# Side-chain edits in a minibinder against a DUF2190 family protein

The target is a DUF2190 family protein from an uncultured *Desulfovibrio* species, and the sequence used may be one domain of it. The binding site spans strands and loops, where many acidic side chains lie among a few hydrophobic ones.

Target sequence: MQNFVREGRCIDYTPTADVLGGDIVVFPGMIAIASTDIPAGETGACEVNGVYELPKAAEAIAQGTRVYISETVDNNVTTHTATATAGPIYAGIAWETAAQDDAVVEVKINFGAPVAAKAGA

The binder has 70 residues and meets this site with two helices.

Starting binder sequence: SERQKRLVQKFRINLERLLKMINTYKANVASGKASPKRLRKMLRAIRKQLQKVLRIFRMMIRAGVFGSSQ

Modelled complex:
């Protein structure tokens, strides 16, 4: 295969602020999960496939529901929270039903497609 | 420093999340209605969050938040 480069399971990322392993990292067209802790200015790998536990909002999310990421910024710290409410950051599909008081939802990241809530992208 | 301030804020946010998870777990135990499987799932999530809080704390120490370089 003449144009094969690599499997693309991971993507390199160089953050401007410290990133912990398991953190959600937002790219323009997808999300990723940091494989390890990545200090600011250093390059580390982030996962772009698979099912991951993401911190979630206080709402029930049924299996198969489209999941998005809500961002909250407080004193230059961004917190990412999974929600069923559509927004500009698509995370993937809920892989298992999560109850309202569950802390996390399992999401197959970058799987499926967002609804056409973000026209003109 | 700015990095130290961000680490302190990150610690606060994650510690508050951990405490909420523990309180939710305690409420589910007290109700007596949660299955053993569900309680084990909650404890796994708590353990993972605790590990995250501890990693942030270690980063704060290395960054000098607790005194030597500040």
């Amino acid at each position: 295969m003449q144009n094969f480069v690599r499997e693309g399971r991971c993507i390199d990322y160089t953050p401007t602020a410290d990133v912990l392993g398991g953190d959600i990292v937002v790219f323009p067209g997808m999300i990723a999960i940091a494989s390890t802790d990545i200090p600011a200015g250093e390059t580390g790998a982030c996962e772009v496939n698979g099912v991951y536990e993401l911190p979630k909002a206080a709402e029930a999310i049924a299996q198969g529901t489209r999941v998005y990421i809500s961002e909250t910024v407080d004193n230059n710290v961004t917190t990412h929270t999974a929600t069923a409410t559509a927004g500009p950051i698509y995370a993937g599909i809920a892989w298992e039903t999560a109850a309202q008081d569950d802390a996390v939802v399992e999401v197959k990241i970058n799987f499926g497609a967002p609804v056409a809530a973000k026209a003109g992208a | 420093s700015e990095r130290q301030k961000r680490l302190v804020q990150k610690f606060r946010i994650n510690l508050e999340r951990l405490l909420k998870m523990i309180n939710t777990y305690k409420a589910n135990v007290a109700s007596g209605k949660a299955s053993p499987k569900r309680l084990r799932k909650m404890l796994r999530a708590i353990r993972k969050q605790l590990q995250k809080v501890l990693r942030i704390f270690r980063m704060m120490i290395r960054a000098g938040v607790f005194g030597s370089s500040q």

All structures and outcomes described here are computed predictions, and none has been measured experimentally. Each mutant is made from, and compared with, the working design, meaning the best design so far, initially the starting sequence. Target residues are labelled as such, and all others belong to the binder.

## 1. T24I

T24, in helix 1, rests against target D101. The T24I variant should bind the target about as well as the working design, which stays unchanged. Isoleucine keeps the same contact, suggesting that the threonine hydroxyl is dispensable.

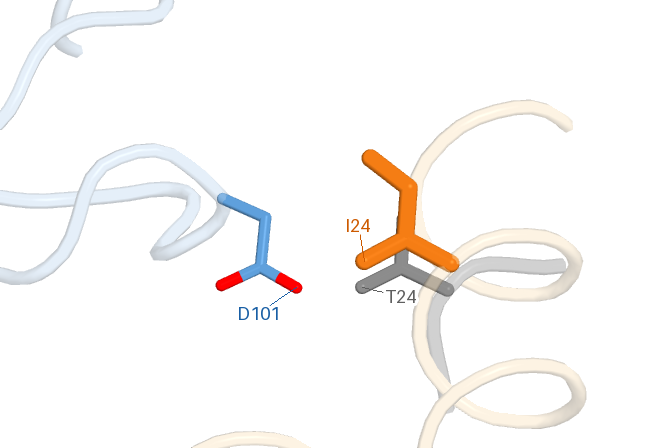
T24I beside target D101, with the old side chain in gray, the new one in orange and the target in blue. These views use one predicted model apiece and draw its polar contacts as dashes; a bond that most other predictions lack is treated as absent in the text.

## 2. K41V/I56K

In helix 2, K41 forms a salt bridge with target E96, and I56 lies against target L20. The binder is modified through K41V/I56K, and its predicted affinity falls sharply. The mutant is discarded. It cannot be placed reliably on the target, so its contacts are unknown. Removing a charge pair and putting a charge against leucine are both plausible causes.

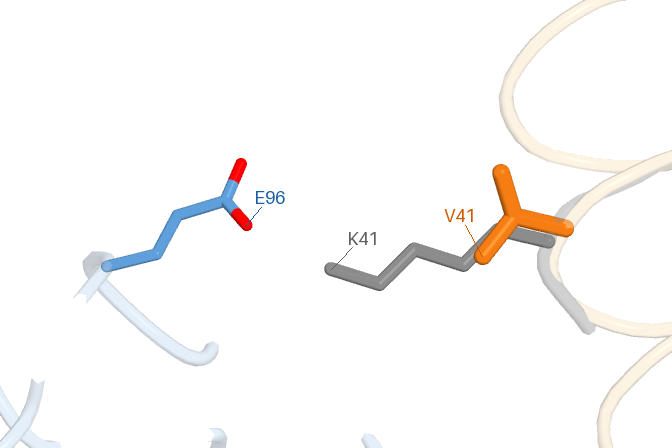
K41V and target E96, with the mutant laid onto the working design's pose.

## 3. R55F

R55, in helix 2, makes a salt bridge with target D37 and a hydrogen bond to the backbone of target G21. With R55F, modelled binding weakens greatly, and arginine is retained. Phenylalanine lies against target L20 and D37 but can form neither polar interaction, which probably explains the loss. Contacts from E2 to target N76 and from M59 to target D18 also disappear.

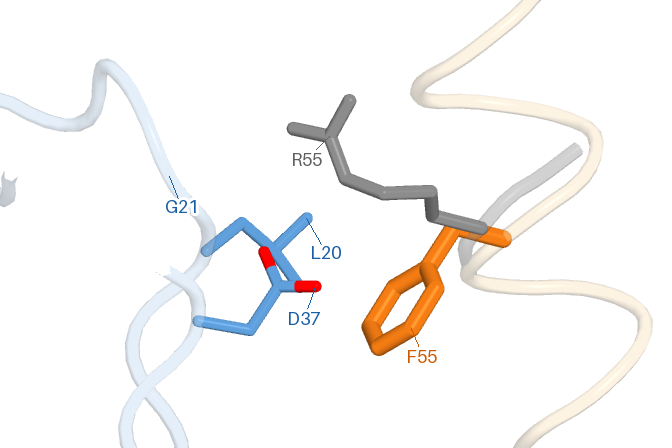
R55F with target L20, G21 and D37.

## 4. R3M/K10R/N28K

Along helix 1, R3 pairs with target D18, K10 touches target L20, and N28 hydrogen-bonds to target D101. R3M/K10R/N28K is predicted to make a looser binder and is not kept. M3 only grazes target D18, whereas R10 bonds to that residue's backbone and pairs with target D23, and K28 pairs with target D101. Losing the R3 salt bridge may outweigh these gains, although the edits are not separated.

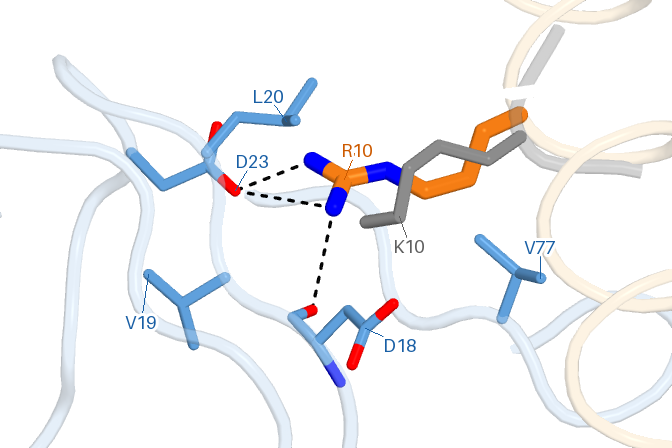
K10R with target D18, L20 and D23.

## 5. R3I/K10G

These edits replace the R3 salt bridge to target D18 and the K10 side chain lying on target L20. The R3I/K10G variant should bind far less tightly than the working design and is dropped. I3 has no stable partner, G10 hardly reaches the target, and R6 loses its hold on target N76 and V77. Glycine may destabilize helix 1, compounding the lost charges.

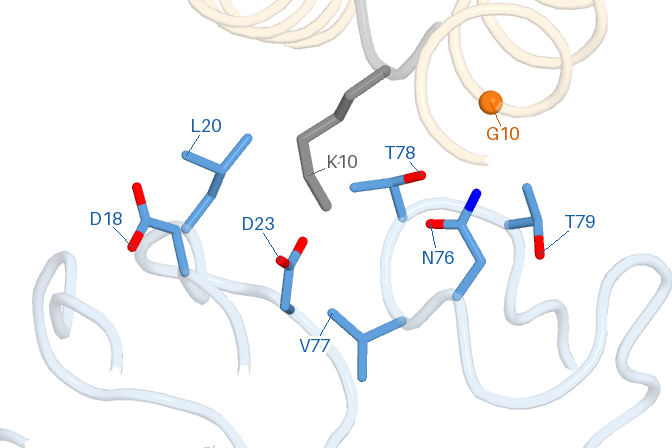
K10G with target L20, N76, T78 and T79.

## 6. L7V/M42Y

L7 in helix 1 grazes target D18, and M42 in helix 2 grazes target D101. The binder is altered through L7V/M42Y, and its computed affinity holds about steady, so the working design stands. V7 makes no lasting contact, while Y42 settles against target D102 and A103. Both positions may be peripheral, or their effects may cancel.

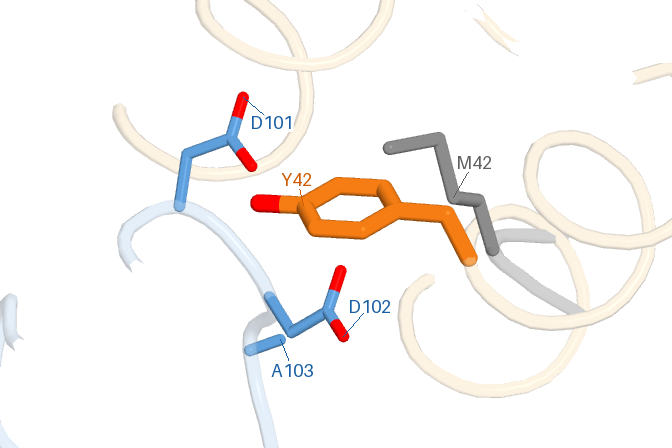
M42Y with target D101, D102 and A103.

## 7. Q9A/R17Q/R55Y

In helix 1, Q9 hydrogen-bonds to target D74 and touches target N75 and V77, while R17 meets target P55 and the backbone of target A103. R55 holds target G21 and D37. With Q9A/R17Q/R55Y, predicted binding weakens, and the edits are set aside. A9 and Q17 make only marginal contact. Y55 hydrogen-bonds to target D37 but offers it no countercharge. Shorter reach and reduced positive charge could each contribute.

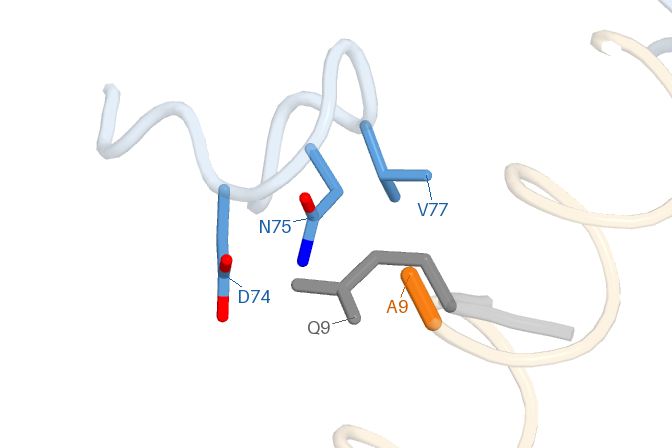
Q9A with target D74, N75 and V77.

## 8. R3H/M42I

R3 pairs with target D18, and M42 lightly brushes target D101. R3H/M42I is expected to make the binder looser and is not adopted. H3 keeps a hydrogen bond to target D18, I42 has no steady contact, and R17 loses its bond to the backbone of target A103. A mostly neutral histidine is plausibly a poorer partner for aspartate than arginine is.

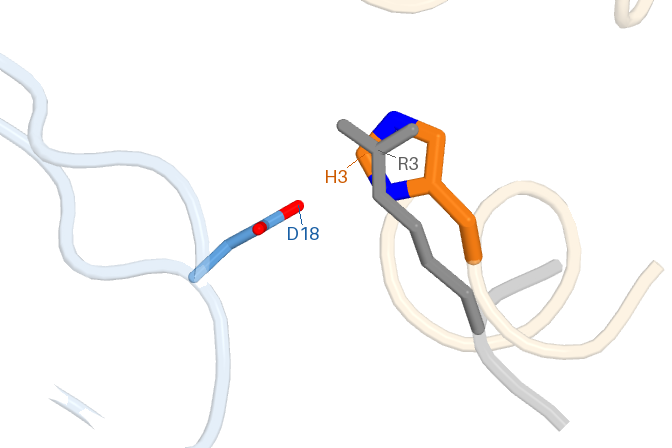
R3H with target D18.

## 9. R3W/T24S/R55N

R3 and R55 form salt bridges with target D18 and D37, respectively, and T24 touches target D101. The R3W/T24S/R55N variant should bind much less tightly than the working design and is rejected. W3 lies against target D18 and S24 hydrogen-bonds to target D101, but N55 finds no stable partner. The loss of both arginines from an acidic site is the likeliest explanation.

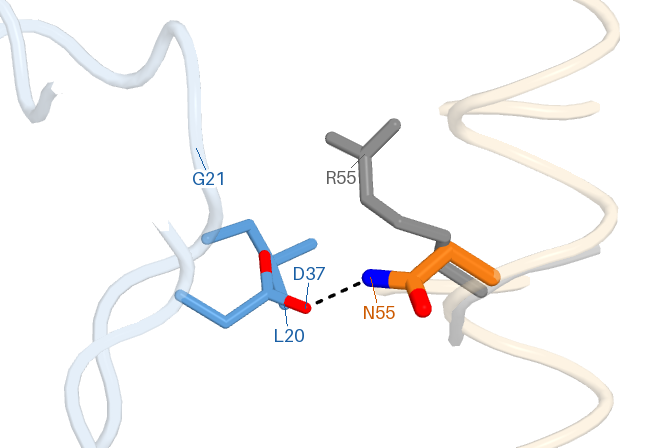
R55N with target L20, G21 and D37.

## 10. R3N/K10F/K48E

R3 pairs with target D18, K10 touches target L20, and K48 in helix 2 pairs with target E53. The binder is changed through R3N/K10F/K48E, and its predicted affinity drops steeply, so none of the edits is kept. F10 preserves the leucine contact, but N3 scarcely reaches target D18, and E48 puts a negative charge beside target E53. Repulsion probably adds to the cost of the lost salt bridges.

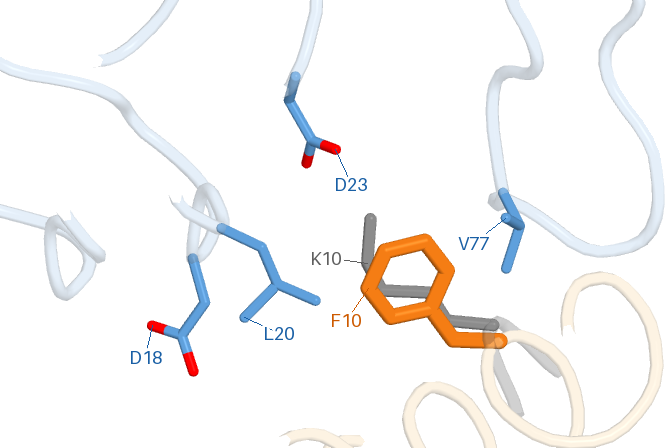
K10F with target D18, L20, D23 and V77.

## 11. I56M

I56 sits against target L20. With I56M, modelled binding is essentially unchanged, and isoleucine stays. Methionine covers the same leucine, suggesting that another hydrophobic side chain can serve here. New contacts elsewhere, including a salt bridge from K10 to target D23, bring no evident benefit.

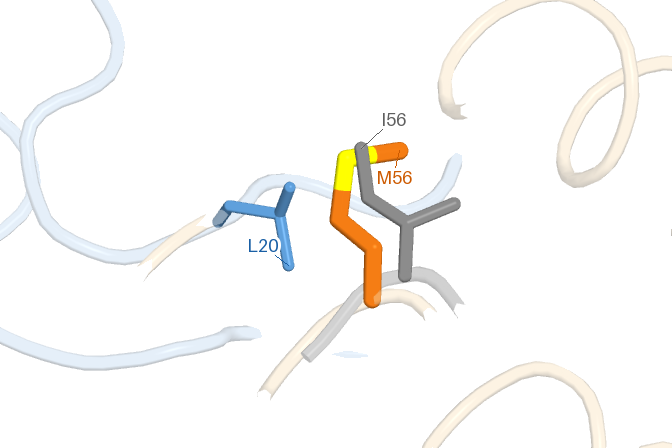
I56M with target L20.

## 12. R6H

R6, in helix 1, lies along target N76 and V77. R6H is predicted to leave the binder neither tighter nor looser and is not carried forward. Histidine touches target A17 and V77 and hydrogen-bonds to the backbone of target N76. R6 has no salt bridge to lose, which may be why a ring is tolerated.

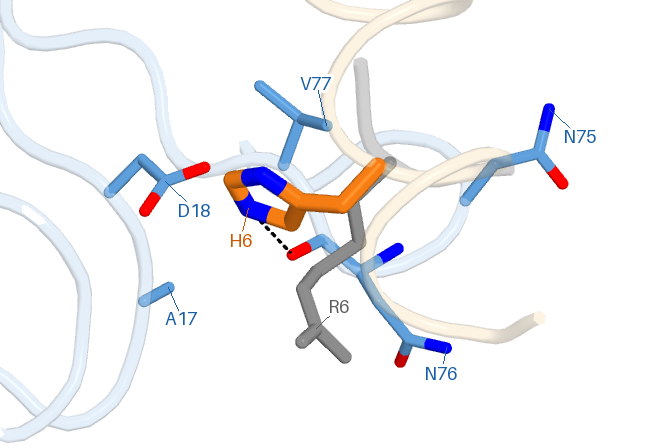
R6H with target A17, N76 and V77.

## 13. T24I/I56L

T24 contacts target D101, and I56 contacts target L20. The T24I/I56L variant should bind about as well as the working design, which is retained. Both new side chains keep those partners, as might be expected of replacements close in size. Elsewhere, K10 gains a salt bridge with target D23 while K41 loses its own with target E96.

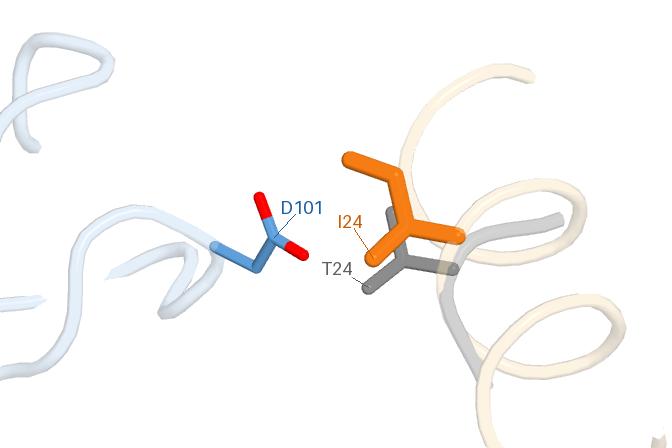
T24I with target D101.

## 14. K52Y

K52, in helix 2, lies across target L20 and forms a salt bridge with target D23. The binder is modified through K52Y, and its predicted affinity rises. This mutant becomes the working design.

Tyrosine rests against both target residues and hydrogen-bonds to the aspartate. Its ring and hydroxyl seem suited to a spot where hydrophobic and acidic surfaces adjoin. K10 now pairs with target D23, perhaps compensating for the removed lysine, and K41 switches from target E96 to target D102.

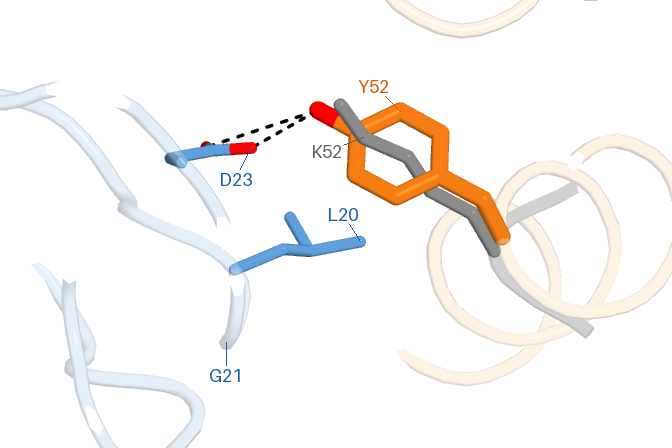
K52Y with target L20, G21 and D23.

## 15. E2H/R17L/Y52R

E2, in helix 1, grazes target N76, R17 bonds to the backbone of target A103, and Y52 covers target L20 and D23. With E2H/R17L/Y52R, computed binding weakens, and the K52Y design stands. Neither H2 nor L17 holds a contact. R52 touches target L20, pairs with target D23 and bonds to the backbone of target G21. The cost may lie in losing the tyrosine ring, the R17 hydrogen bond or both.

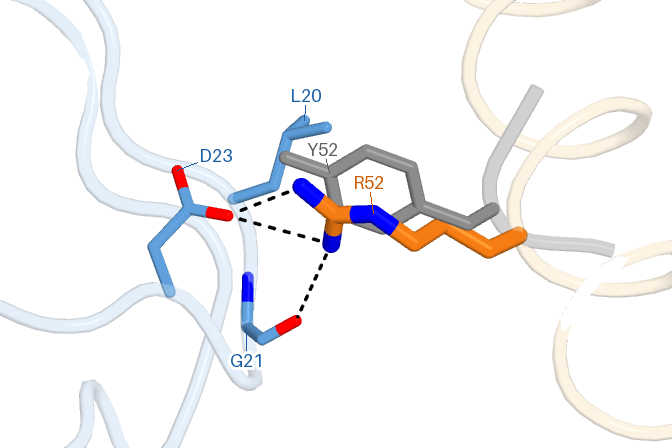
Y52R with target L20, G21 and D23.

## 16. R6Y/Y52W

In the working design, R6 touches target A17, N76 and V77, and Y52 covers target L20 and hydrogen-bonds to target D23. R6Y/Y52W is expected to give a looser binder and is not kept. Y6 lies against target A17, D18 and V77 and bonds to the backbone of target D18. W52 spreads from target L20 to target D23 but lacks the hydrogen bond. That loss may matter, although this mutant alone cannot distinguish the two edits.

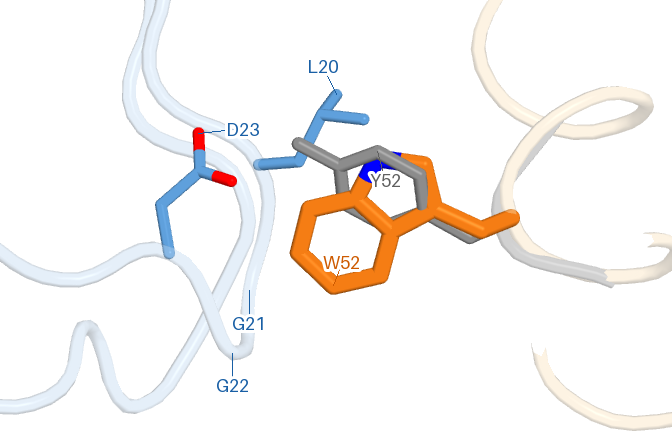
Y52W with target L20, G21, G22 and D23.

## 17. R6Y/T24I

R6 rests on target A17, N76 and V77, and T24 on target D101. The R6Y/T24I variant should bind more tightly than the working design and replaces it, with Y52 retained.

Y6 again lies against target A17, D18 and V77 and bonds to the backbone of target D18, while I24 keeps the threonine's contact. T24I alone is neutral in the starting design, so R6Y is the likelier source of the gain, though it is never tested singly. The comparison also points to Y52W as the liability in mutant 16.

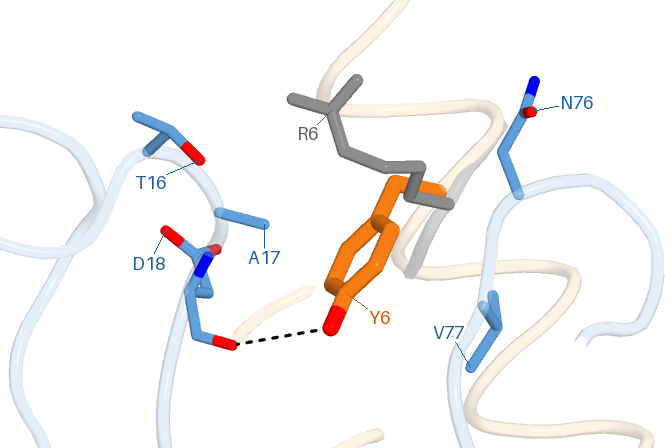
R6Y with target A17, D18, N76 and V77.

## 18. K10P/A45P/K48Y

K10 touches target L20 and V77 and pairs with target D23. In helix 2, A45 grazes target A103 and K48 pairs with target E53. The binder is altered through K10P/A45P/K48Y, and its modelled affinity falls greatly. The mutant is discarded.

P10 touches target V77 and P45 touches target V104, but the salt bridges at positions 10 and 48 vanish, and Y6 loses its packing. R44 pairs with target E53 instead. A proline in each helix probably distorts the backbone that positions the interface.

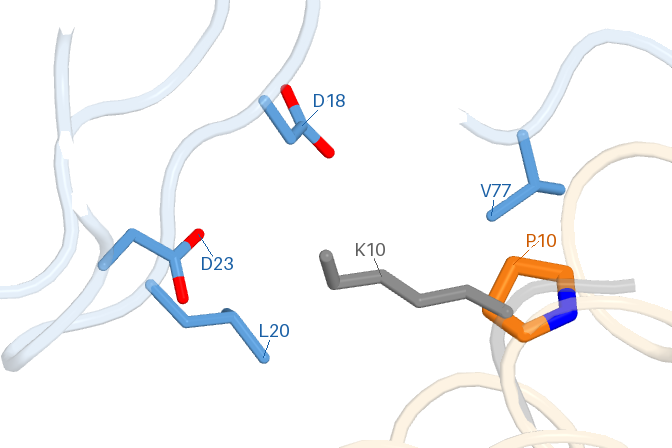
K10P with target L20, D23 and V77.

## 19. Q9N/R38Y/M59I

Q9 now touches target N75. In helix 2, R38 pairs with target D102, and M59 lies against target D18 and L20. With Q9N/R38Y/M59I, predicted binding improves, and all three edits enter the working design.

N9 keeps the contact with target N75 and adds a hydrogen bond to target N76. Y38 hydrogen-bonds to both the side chain and backbone of target D102, and I59 stays against target L20. A better polar fit to these loops may explain the gain, but no single edit can be credited.

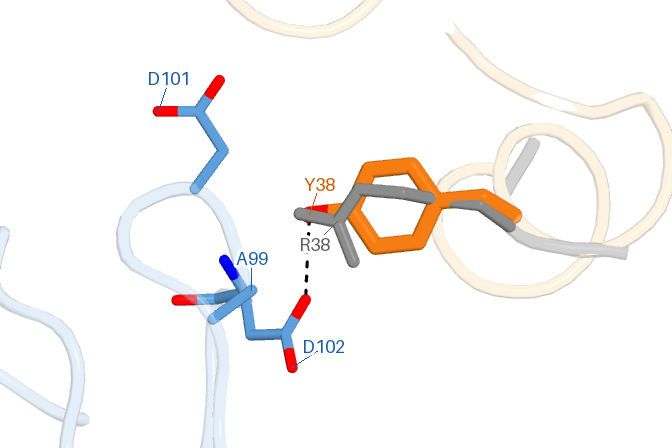
R38Y with target A99, D101 and D102.

## The final design and what the target favors

Mutant 19 is the best design overall. It carries R6Y/Q9N/T24I/R38Y/K52Y/M59I and is predicted to bind far more tightly than the starting design.

Final binder sequence: SERQKYLVNKFRINLERLLKMINIYKANVASGKASPKYLRKMLRAIRKQLQYVLRIFRIMIRAGVFGSSQ

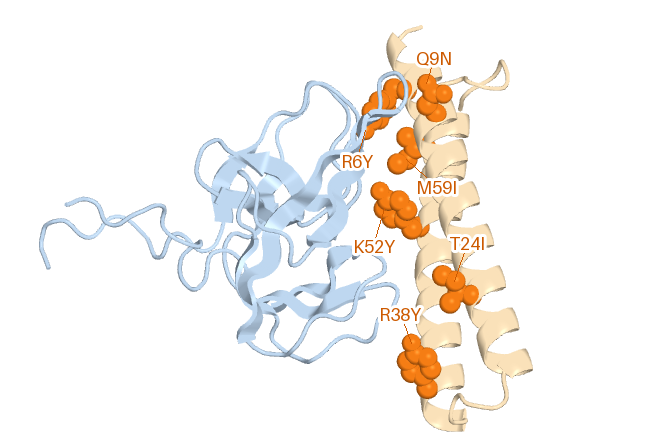
The final complex, with the target in pale blue, the binder in pale orange and the side chains that differ from the start as orange spheres.

The predictions favor long, positively charged side chains facing the target's acids: R3 at target D18, K10 at target D23, K48 at target E53 and R55 at target D37. Every mutant that changes one of these fares worse, though only R55 is tested alone. The same pattern holds for R17, which reaches the backbone of target A103. R12 and K41 add salt bridges to target D74 and D102.

Tyrosine is favored where it can combine packing with a hydrogen bond, most clearly at position 52 against target L20 and D23, and probably at position 6. Y38 and N9 bond to target loops, but are supported only as a group with I59. Hydrophobic side chains at positions 56 and 59 appear to suit the region around target L20, and position 24 accepts threonine or isoleucine.

The predictions argue against trading the polar contacts of R55 for packing alone. On the less direct evidence of combined edits, they also disfavor an acid facing target E53, lysine at position 56, tryptophan at position 52, and glycine or proline within the binding helices.